# Editing a nanobody against an IS30-like helix-turn-helix domain

A surface that mixes tyrosines with charged and small polar side chains poses an awkward chemical problem: a binder has to displace water from it while compensating for the hydrogen bonds that water supplied. The target here, a transposase IS30-like HTH domain-containing protein from Eubacteriales, presented such a surface across its helices and loops.

Target sequence: MERRKYKRLSYEDRLRAEKMYKTGMSIAQVAEQLGVTRSTIYRDYKRGVDNRTHTYSAELAQQNLFR

Starting nanobody (VHH): QVQLQESGGGLVMTGGSLRLSCAVSGRTFGIQDVAWFRQAPGKEREFVSGMNVIVDSTYSADSVKDRFTISRDKTKNTVYLQMNSLKPEDTAVYYCAAARAGEDFDGTRSSSYVYWGQGTQVTVSS

All structures and outcomes below were predicted, with no measured affinities behind them. Each round edited the best design so far, called the incumbent, and was judged against it. Residues are numbered sequentially along each chain, without an antibody numbering scheme.

## Round 1: glycine 102 to leucine

The first edit changed glycine 102 to leucine in the binder's CDR3. The starting design had no reliable placement on the target, so the glycine had no assignable contacts. The variant ranked worse and was dropped. It could not be placed reliably either, leaving no contacts to explain the result.

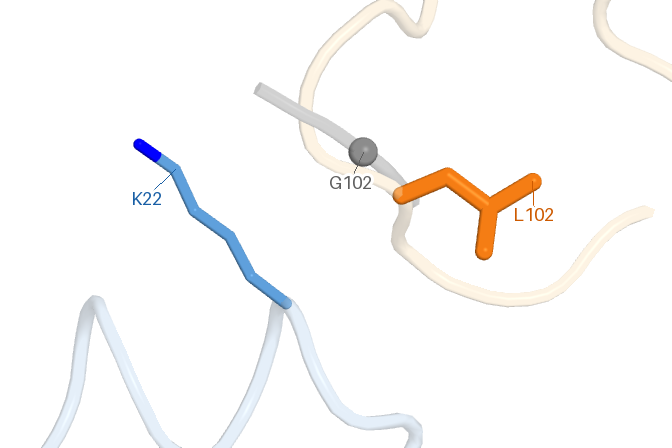
Glycine 102 to leucine near target Lys22, with the old side chain in gray, the new one in orange and target residues in blue. Dashes in these pictures mark polar contacts in a single prediction; a bond that most other predictions lack is treated as absent in the text.

## Round 2: valine 34 to methionine

In CDR1 of the still unplaced starting design, valine 34 was changed to methionine. This ranked better and became the incumbent. The nanobody now had a defined pose, although Met34 made no consistent contact with the target. The benefit was probably indirect, perhaps through internal packing that supported the binding loops.

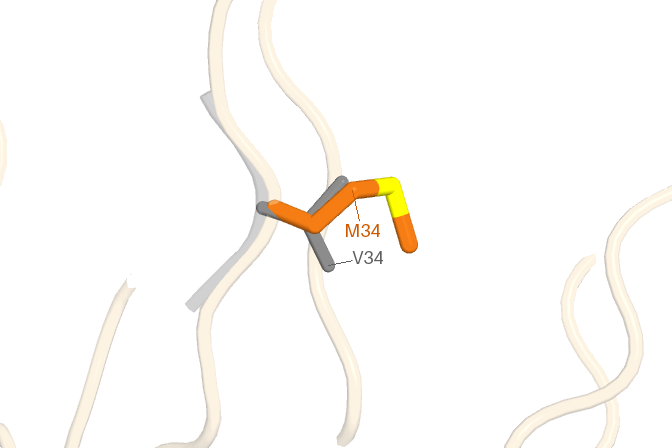
Valine 34 to methionine, with no target residue near enough to be drawn.

## Round 3: tyrosine 59 to arginine

Tyrosine 59 in CDR2, which rested against target His54, was changed to arginine. The modelled interaction got much weaker, and Tyr59 stayed. The variant had no dependable pose, suggesting that a flexible, positively charged chain was a poor substitute for an aromatic ring beside the histidine.

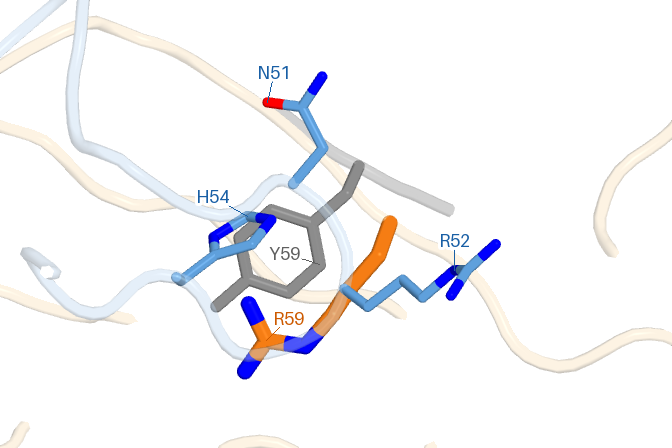
Tyrosine 59 to arginine, with target Asn51, Arg52 and His54.

## Round 4: asparagine 52 to tryptophan

The binder's Asn52, in CDR2, hydrogen-bonded to target Tyr21 and to the backbone of target His54. Changing it to tryptophan gave a design that ranked far worse and was discarded. No convincing pose remained. The large indole probably could neither fit the space nor reproduce the small amide's bridge between helix and loop.

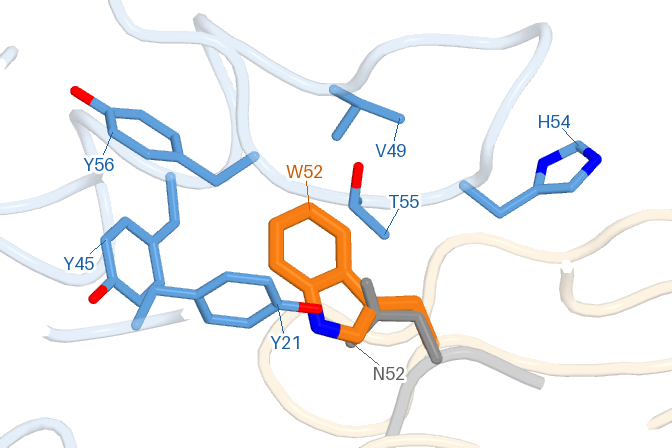
Asparagine 52 to tryptophan among target Tyr21, Tyr45, Val49, His54, Thr55 and Tyr56.

## Round 5: asparagine 52 to lysine

The same asparagine, linking target Tyr21 and His54, was next changed to lysine. The predicted interaction weakened sharply, so Asn52 was retained. Again the pose became uncertain. Polarity alone was apparently insufficient: lysine is longer, carries a charge that is costly to bury, and cannot accept a hydrogen bond through its charged amine.

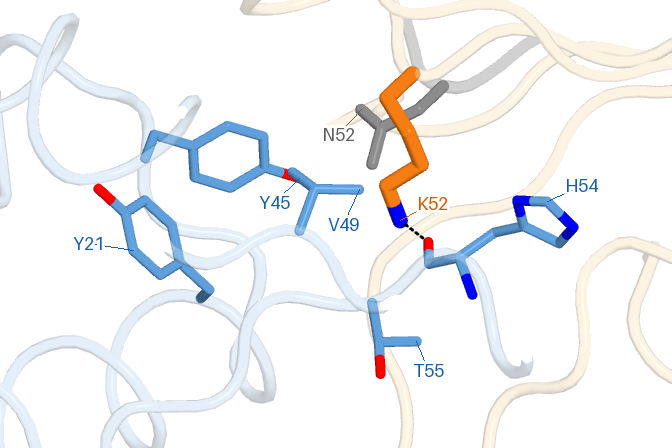
Asparagine 52 to lysine, with target Tyr21, Tyr45, Val49, His54 and Thr55.

## Round 6: valine 55 to isoleucine

Valine 55 in CDR2 was changed to isoleucine. The valine lay against target Tyr45 and Lys46, while its backbone hydrogen-bonded to target Tyr42. The design ranked worse and was set aside. Ile55 preserved those contacts and added packing against target Tyr42 and Val49, so lost contacts did not explain the result. The extra carbon may have crowded an already filled space.

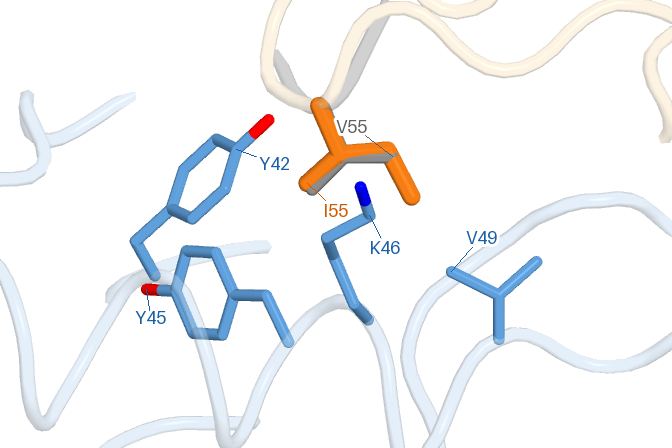
Valine 55 to isoleucine beside target Tyr42, Tyr45, Lys46 and Val49.

## Round 7: aspartate 106 to asparagine

In CDR3, aspartate 106 sat against target Thr53 and was changed to asparagine. The modelled interaction got stronger, and Asn106 joined Met34 in the incumbent. The new residue touched the same threonine, so the contacts offered no direct explanation. One plausible reason was that a neutral amide costs less to partly bury than a carboxylate of similar shape.

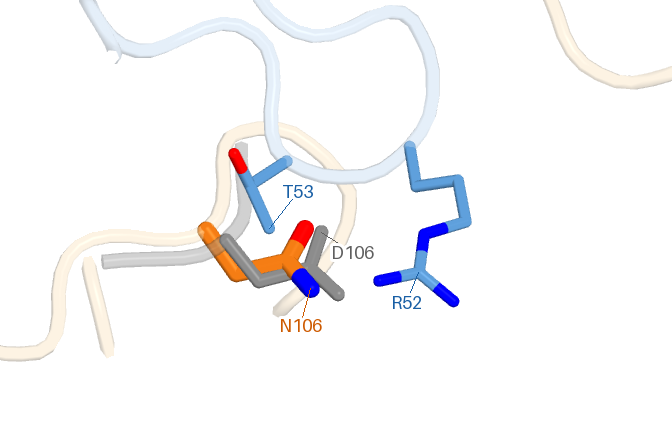
Aspartate 106 to asparagine beside target Arg52 and Thr53.

## Round 8: glutamine 32 to tyrosine

Glutamine 32 in CDR1, which leaned on target Tyr21, was changed to tyrosine. The result ranked far worse, leaving the incumbent in place. With the variant no longer reliably positioned, the cause was uncertain, but a rigid ring may have fitted poorly where the flexible glutamine had been.

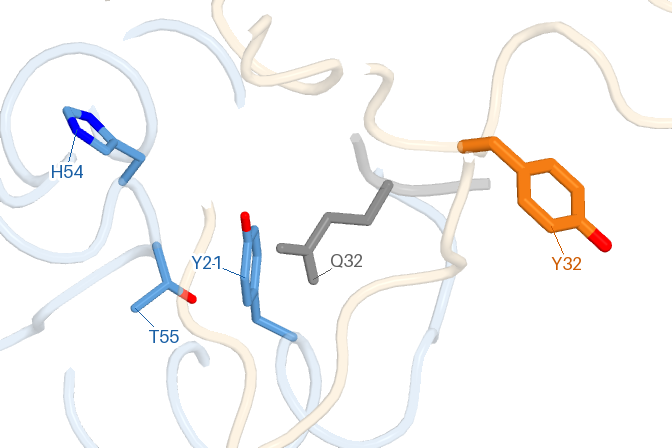
Glutamine 32 to tyrosine, laid onto the earlier design's pose, with target Tyr21, His54 and Thr55.

## Round 9: asparagine 106 to tyrosine

The binder's asparagine 106, in contact with target Thr53, was changed to tyrosine. This made the modelled interaction much weaker, and the edit was rejected. No trustworthy pose emerged. Together with round 7, this suggested that the position favored a compact neutral residue, and that neutrality could not make up for excess bulk.

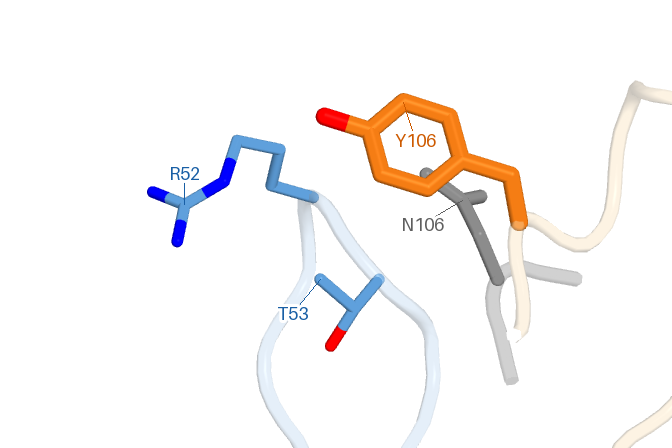
Asparagine 106 to tyrosine, with target Arg52 and Thr53.

## Round 10: aspartate 33 to histidine

Aspartate 33 in CDR1 only grazed target His54. With histidine in its place, the design ranked better and took over as the incumbent. His33 packed against target His54 and hydrogen-bonded to its backbone, while the neighbouring binder residue Gln32 gained a hydrogen bond to the backbone of target Tyr21. The imidazole probably helped by offering both a flat packing surface and a hydrogen-bonding group, and it may also have settled CDR1 against the target.

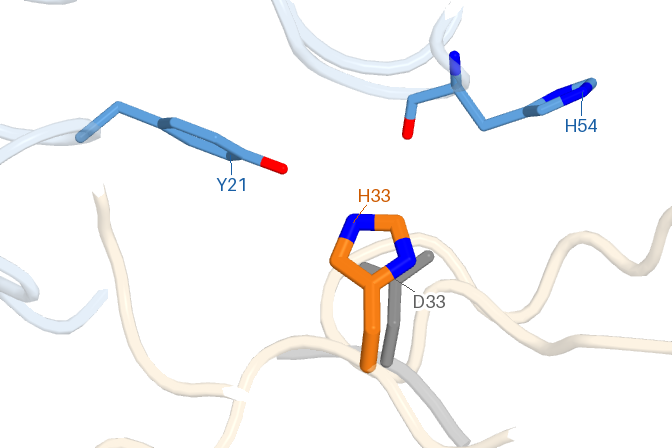
Aspartate 33 to histidine, with target Tyr21 and His54.

## Round 11: glutamine 32 to tyrosine alongside His33

Glutamine 32 to tyrosine was tried on the new incumbent, where the glutamine both packed against target Tyr21 and bonded to its backbone. The variant ranked worse, so Gln32 stayed.

Tyr32 contacted target Tyr21 and Gly24 and hydrogen-bonded to the backbones of target Gly24 and Met25. Binder Glu103 also gained packing against target Lys22. However, binder His33 lost both its hydrogen bond and its packing with target His54. The tyrosine seemed to make its own contacts at the expense of more valuable ones next door.

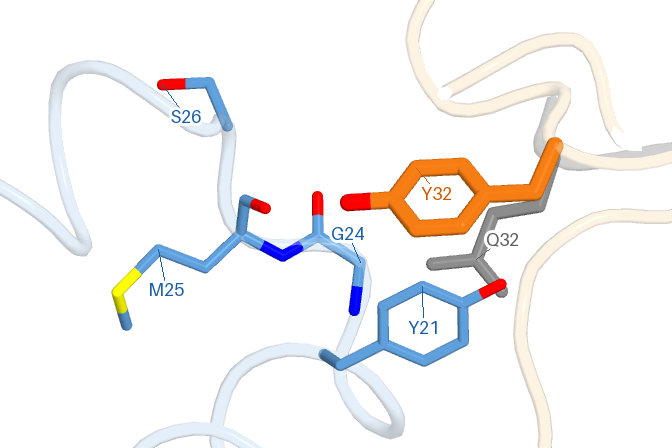
Glutamine 32 to tyrosine near target Tyr21, Gly24, Met25 and Ser26.

## Round 12: glycine 102 to leucine in a new background

Glycine 102 to leucine also returned, now with the binder's glycine lightly brushing target Lys22. The ranking was essentially unchanged, and the incumbent kept its glycine. Leu102 made similarly marginal contact with the lysine, so the added hydrophobic side chain apparently found little to bury. The contrast with round 1 showed that an edit's effect could depend on the surrounding sequence.

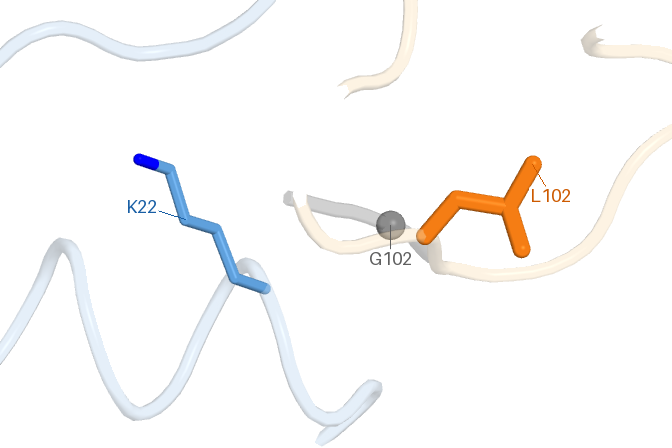
Glycine 102 to leucine beside target Lys22.

## Round 13: phenylalanine 105 to leucine and serine 112 to asparagine

Two CDR3 edits came together: phenylalanine 105 to leucine and serine 112 to asparagine. Phe105 had only skimmed target Thr53 and Thr55, and Ser112 had no persistent target contact. The modelled interaction got stronger, and both edits were carried forward.

Leu105 settled against target Thr55, Asn112 still lacked a steady partner, and binder Gly102 gained a backbone-to-backbone hydrogen bond with target Lys22. A smaller side chain at 105 may have let the loop sit closer, but neither edit was tested alone, so the credit belonged to the pair.

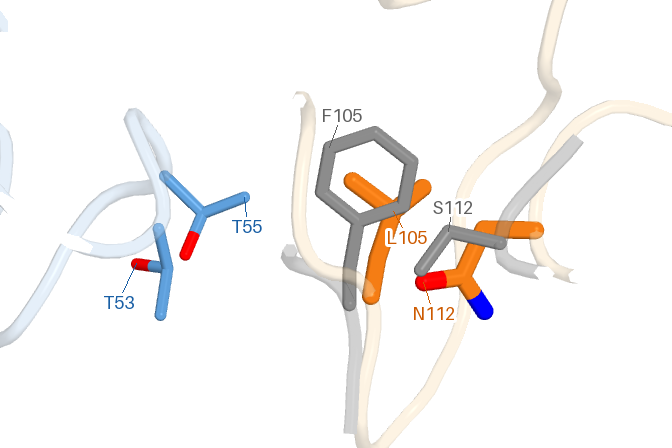
Phenylalanine 105 to leucine and serine 112 to asparagine, with target Thr53 and Thr55.

## Round 14: leucine 105 to valine

The binder's leucine 105, resting on target Thr55, was shortened to valine. The two designs ranked about the same, and Leu105 remained. Valine reached the same threonine, suggesting that either branched aliphatic side chain could supply the modest packing needed here.

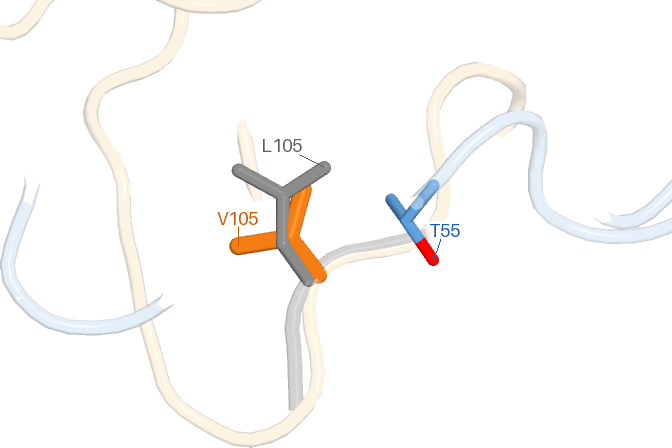
Leucine 105 to valine beside target Thr55.

## Round 15: glycine 102 to glutamate

The binder's glycine 102, whose backbone now bonded to that of target Lys22, was changed to glutamate. The predicted interaction held roughly steady, and the edit was not adopted. Glu102 made only glancing contact with the lysine, without the backbone bond or a new salt bridge. That bond may have contributed little, or general charge attraction may have offset its loss.

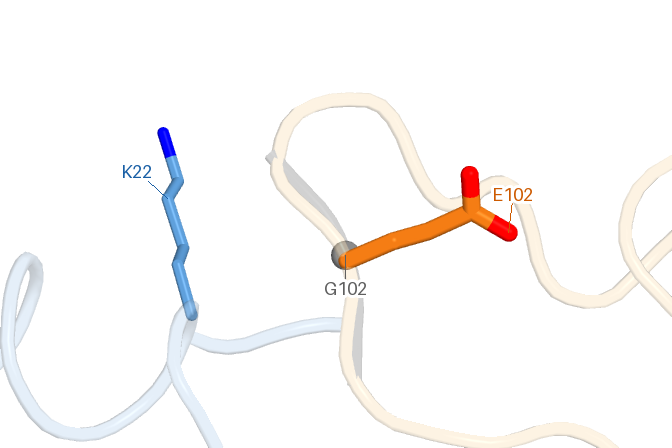
Glycine 102 to glutamate near target Lys22.

## Round 16: asparagine 52 to serine

The binder's asparagine 52, still bonded to target Tyr21 and the His54 backbone, was changed to serine. The modelled interaction got weaker, and the incumbent stood. Ser52 had no lasting target contact, and binder Ile54 lost its packing against target Tyr21. Serine was probably too short to span the gap. With tryptophan and lysine also disfavored, the position appeared to need asparagine's particular reach and bonding geometry.

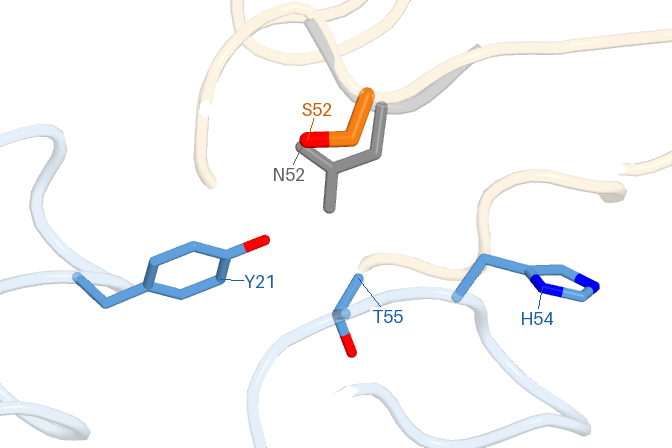
Asparagine 52 to serine, with target Tyr21, His54 and Thr55.

## Round 17: tyrosine 59 to serine and glycine 107 to aspartate

This round combined tyrosine 59 to serine in CDR2 with glycine 107 to aspartate in CDR3. The tyrosine lay against target His54, and the glycine shared a backbone-to-backbone hydrogen bond with target Thr53. The design ranked far worse, and neither edit was kept. It had no credible pose. Removing the ring could have cost packing, and adding a side chain at 107 could have obstructed a close backbone approach, but the two effects could not be separated.

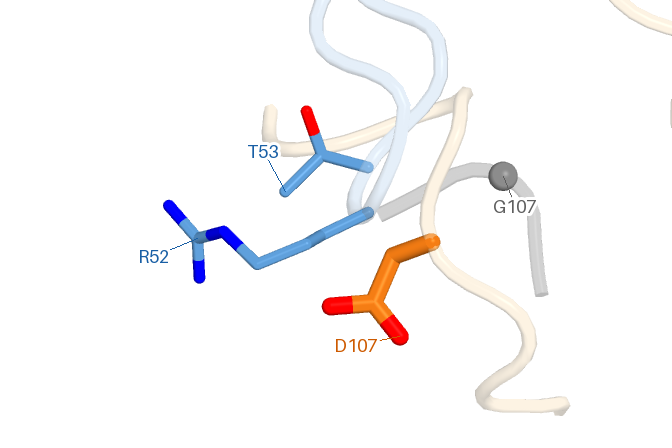
Glycine 107 to aspartate, laid onto the earlier design's pose, with target Arg52 and Thr53.

## Round 18: tyrosine 59 to glycine

The binder's tyrosine 59, whose ring met target His54, was changed to glycine. The modelled interaction became far weaker, and Tyr59 was retained. Gly59 scarcely reached the histidine.

Contacts also shifted elsewhere. Binder Asn52 gained packing against target Val49, and binder Val55 exchanged its backbone hydrogen bond to target Tyr42 for packing. Binder Ile54 lost contact with target Tyr21, and binder Glu103 lost its salt bridge to target Lys22. Consistent with the arginine and serine variants, the ring seemed to help hold the whole nanobody in position.

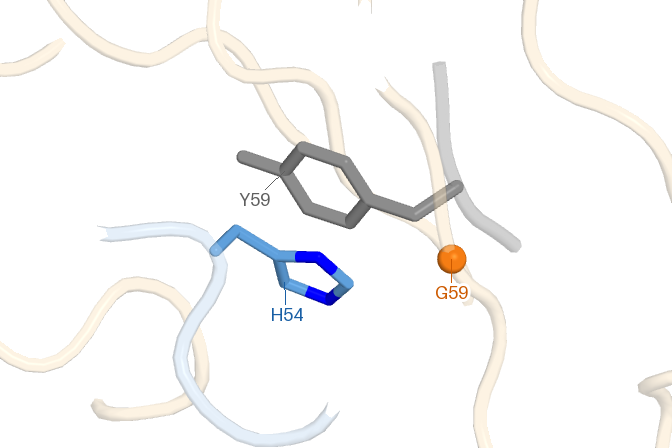
Tyrosine 59 to glycine beside target His54.

## The resulting design

The best design was the incumbent from round 13, which ranked far better than the start and had a confidently predicted interface. It carried valine 34 to methionine, aspartate 106 to asparagine, aspartate 33 to histidine, phenylalanine 105 to leucine and serine 112 to asparagine.

Final sequence: QVQLQESGGGLVMTGGSLRLSCAVSGRTFGIQHMAWFRQAPGKEREFVSGMNVIVDSTYSADSVKDRFTISRDKTKNTVYLQMNSLKPEDTAVYYCAAARAGEDLNGTRSSNYVYWGQGTQVTVSS

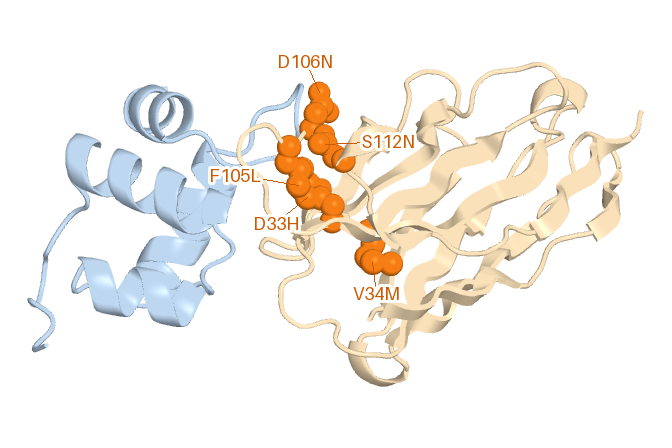
The whole final complex, with the target in pale blue, the binder in pale orange and side chains that differ from the start as orange spheres.

## What this target wants from a binder

The predictions favored a binder that engaged target Tyr21 and the Thr53 to Thr55 loop together, often through hydrogen bonds to the target's backbone. On the binder, that meant a short amide at 52 to bridge target Tyr21 and His54, glutamine at 32 against target Tyr21, and the rings of His33 and Tyr59 against target His54. Methionine was preferred to valine at binder position 34, apparently as indirect support.

Along the helices, aliphatic side chains supplied packing: binder Ile54 met target Tyr21, Ile27 and Tyr45, while binder Val55 met target Tyr45 and Lys46 and bonded through its backbone to target Tyr42. Target Lys22 was engaged by binder Ala101, the Gly102 backbone and the Glu103 carboxylate. Further along CDR3, the favored design had a modest aliphatic residue at 105, a compact neutral amide at 106, and glycine at 107 pairing with the backbone of target Thr53. Binder positions 54, 101 and 103 were never varied, and 107 never alone, so their preferences remained open.

The predictions argued against removing the binder's ring at 59, replacing Asn52 with a larger or shorter residue, enlarging Val55 to isoleucine, or putting tyrosine at 32 or 106. Aspartate was less favored at both 33 and 106, and adding a side chain at 102 brought no gain. Side chains that fitted while preserving their neighbours' contacts generally fared better than those that simply touched more of the target.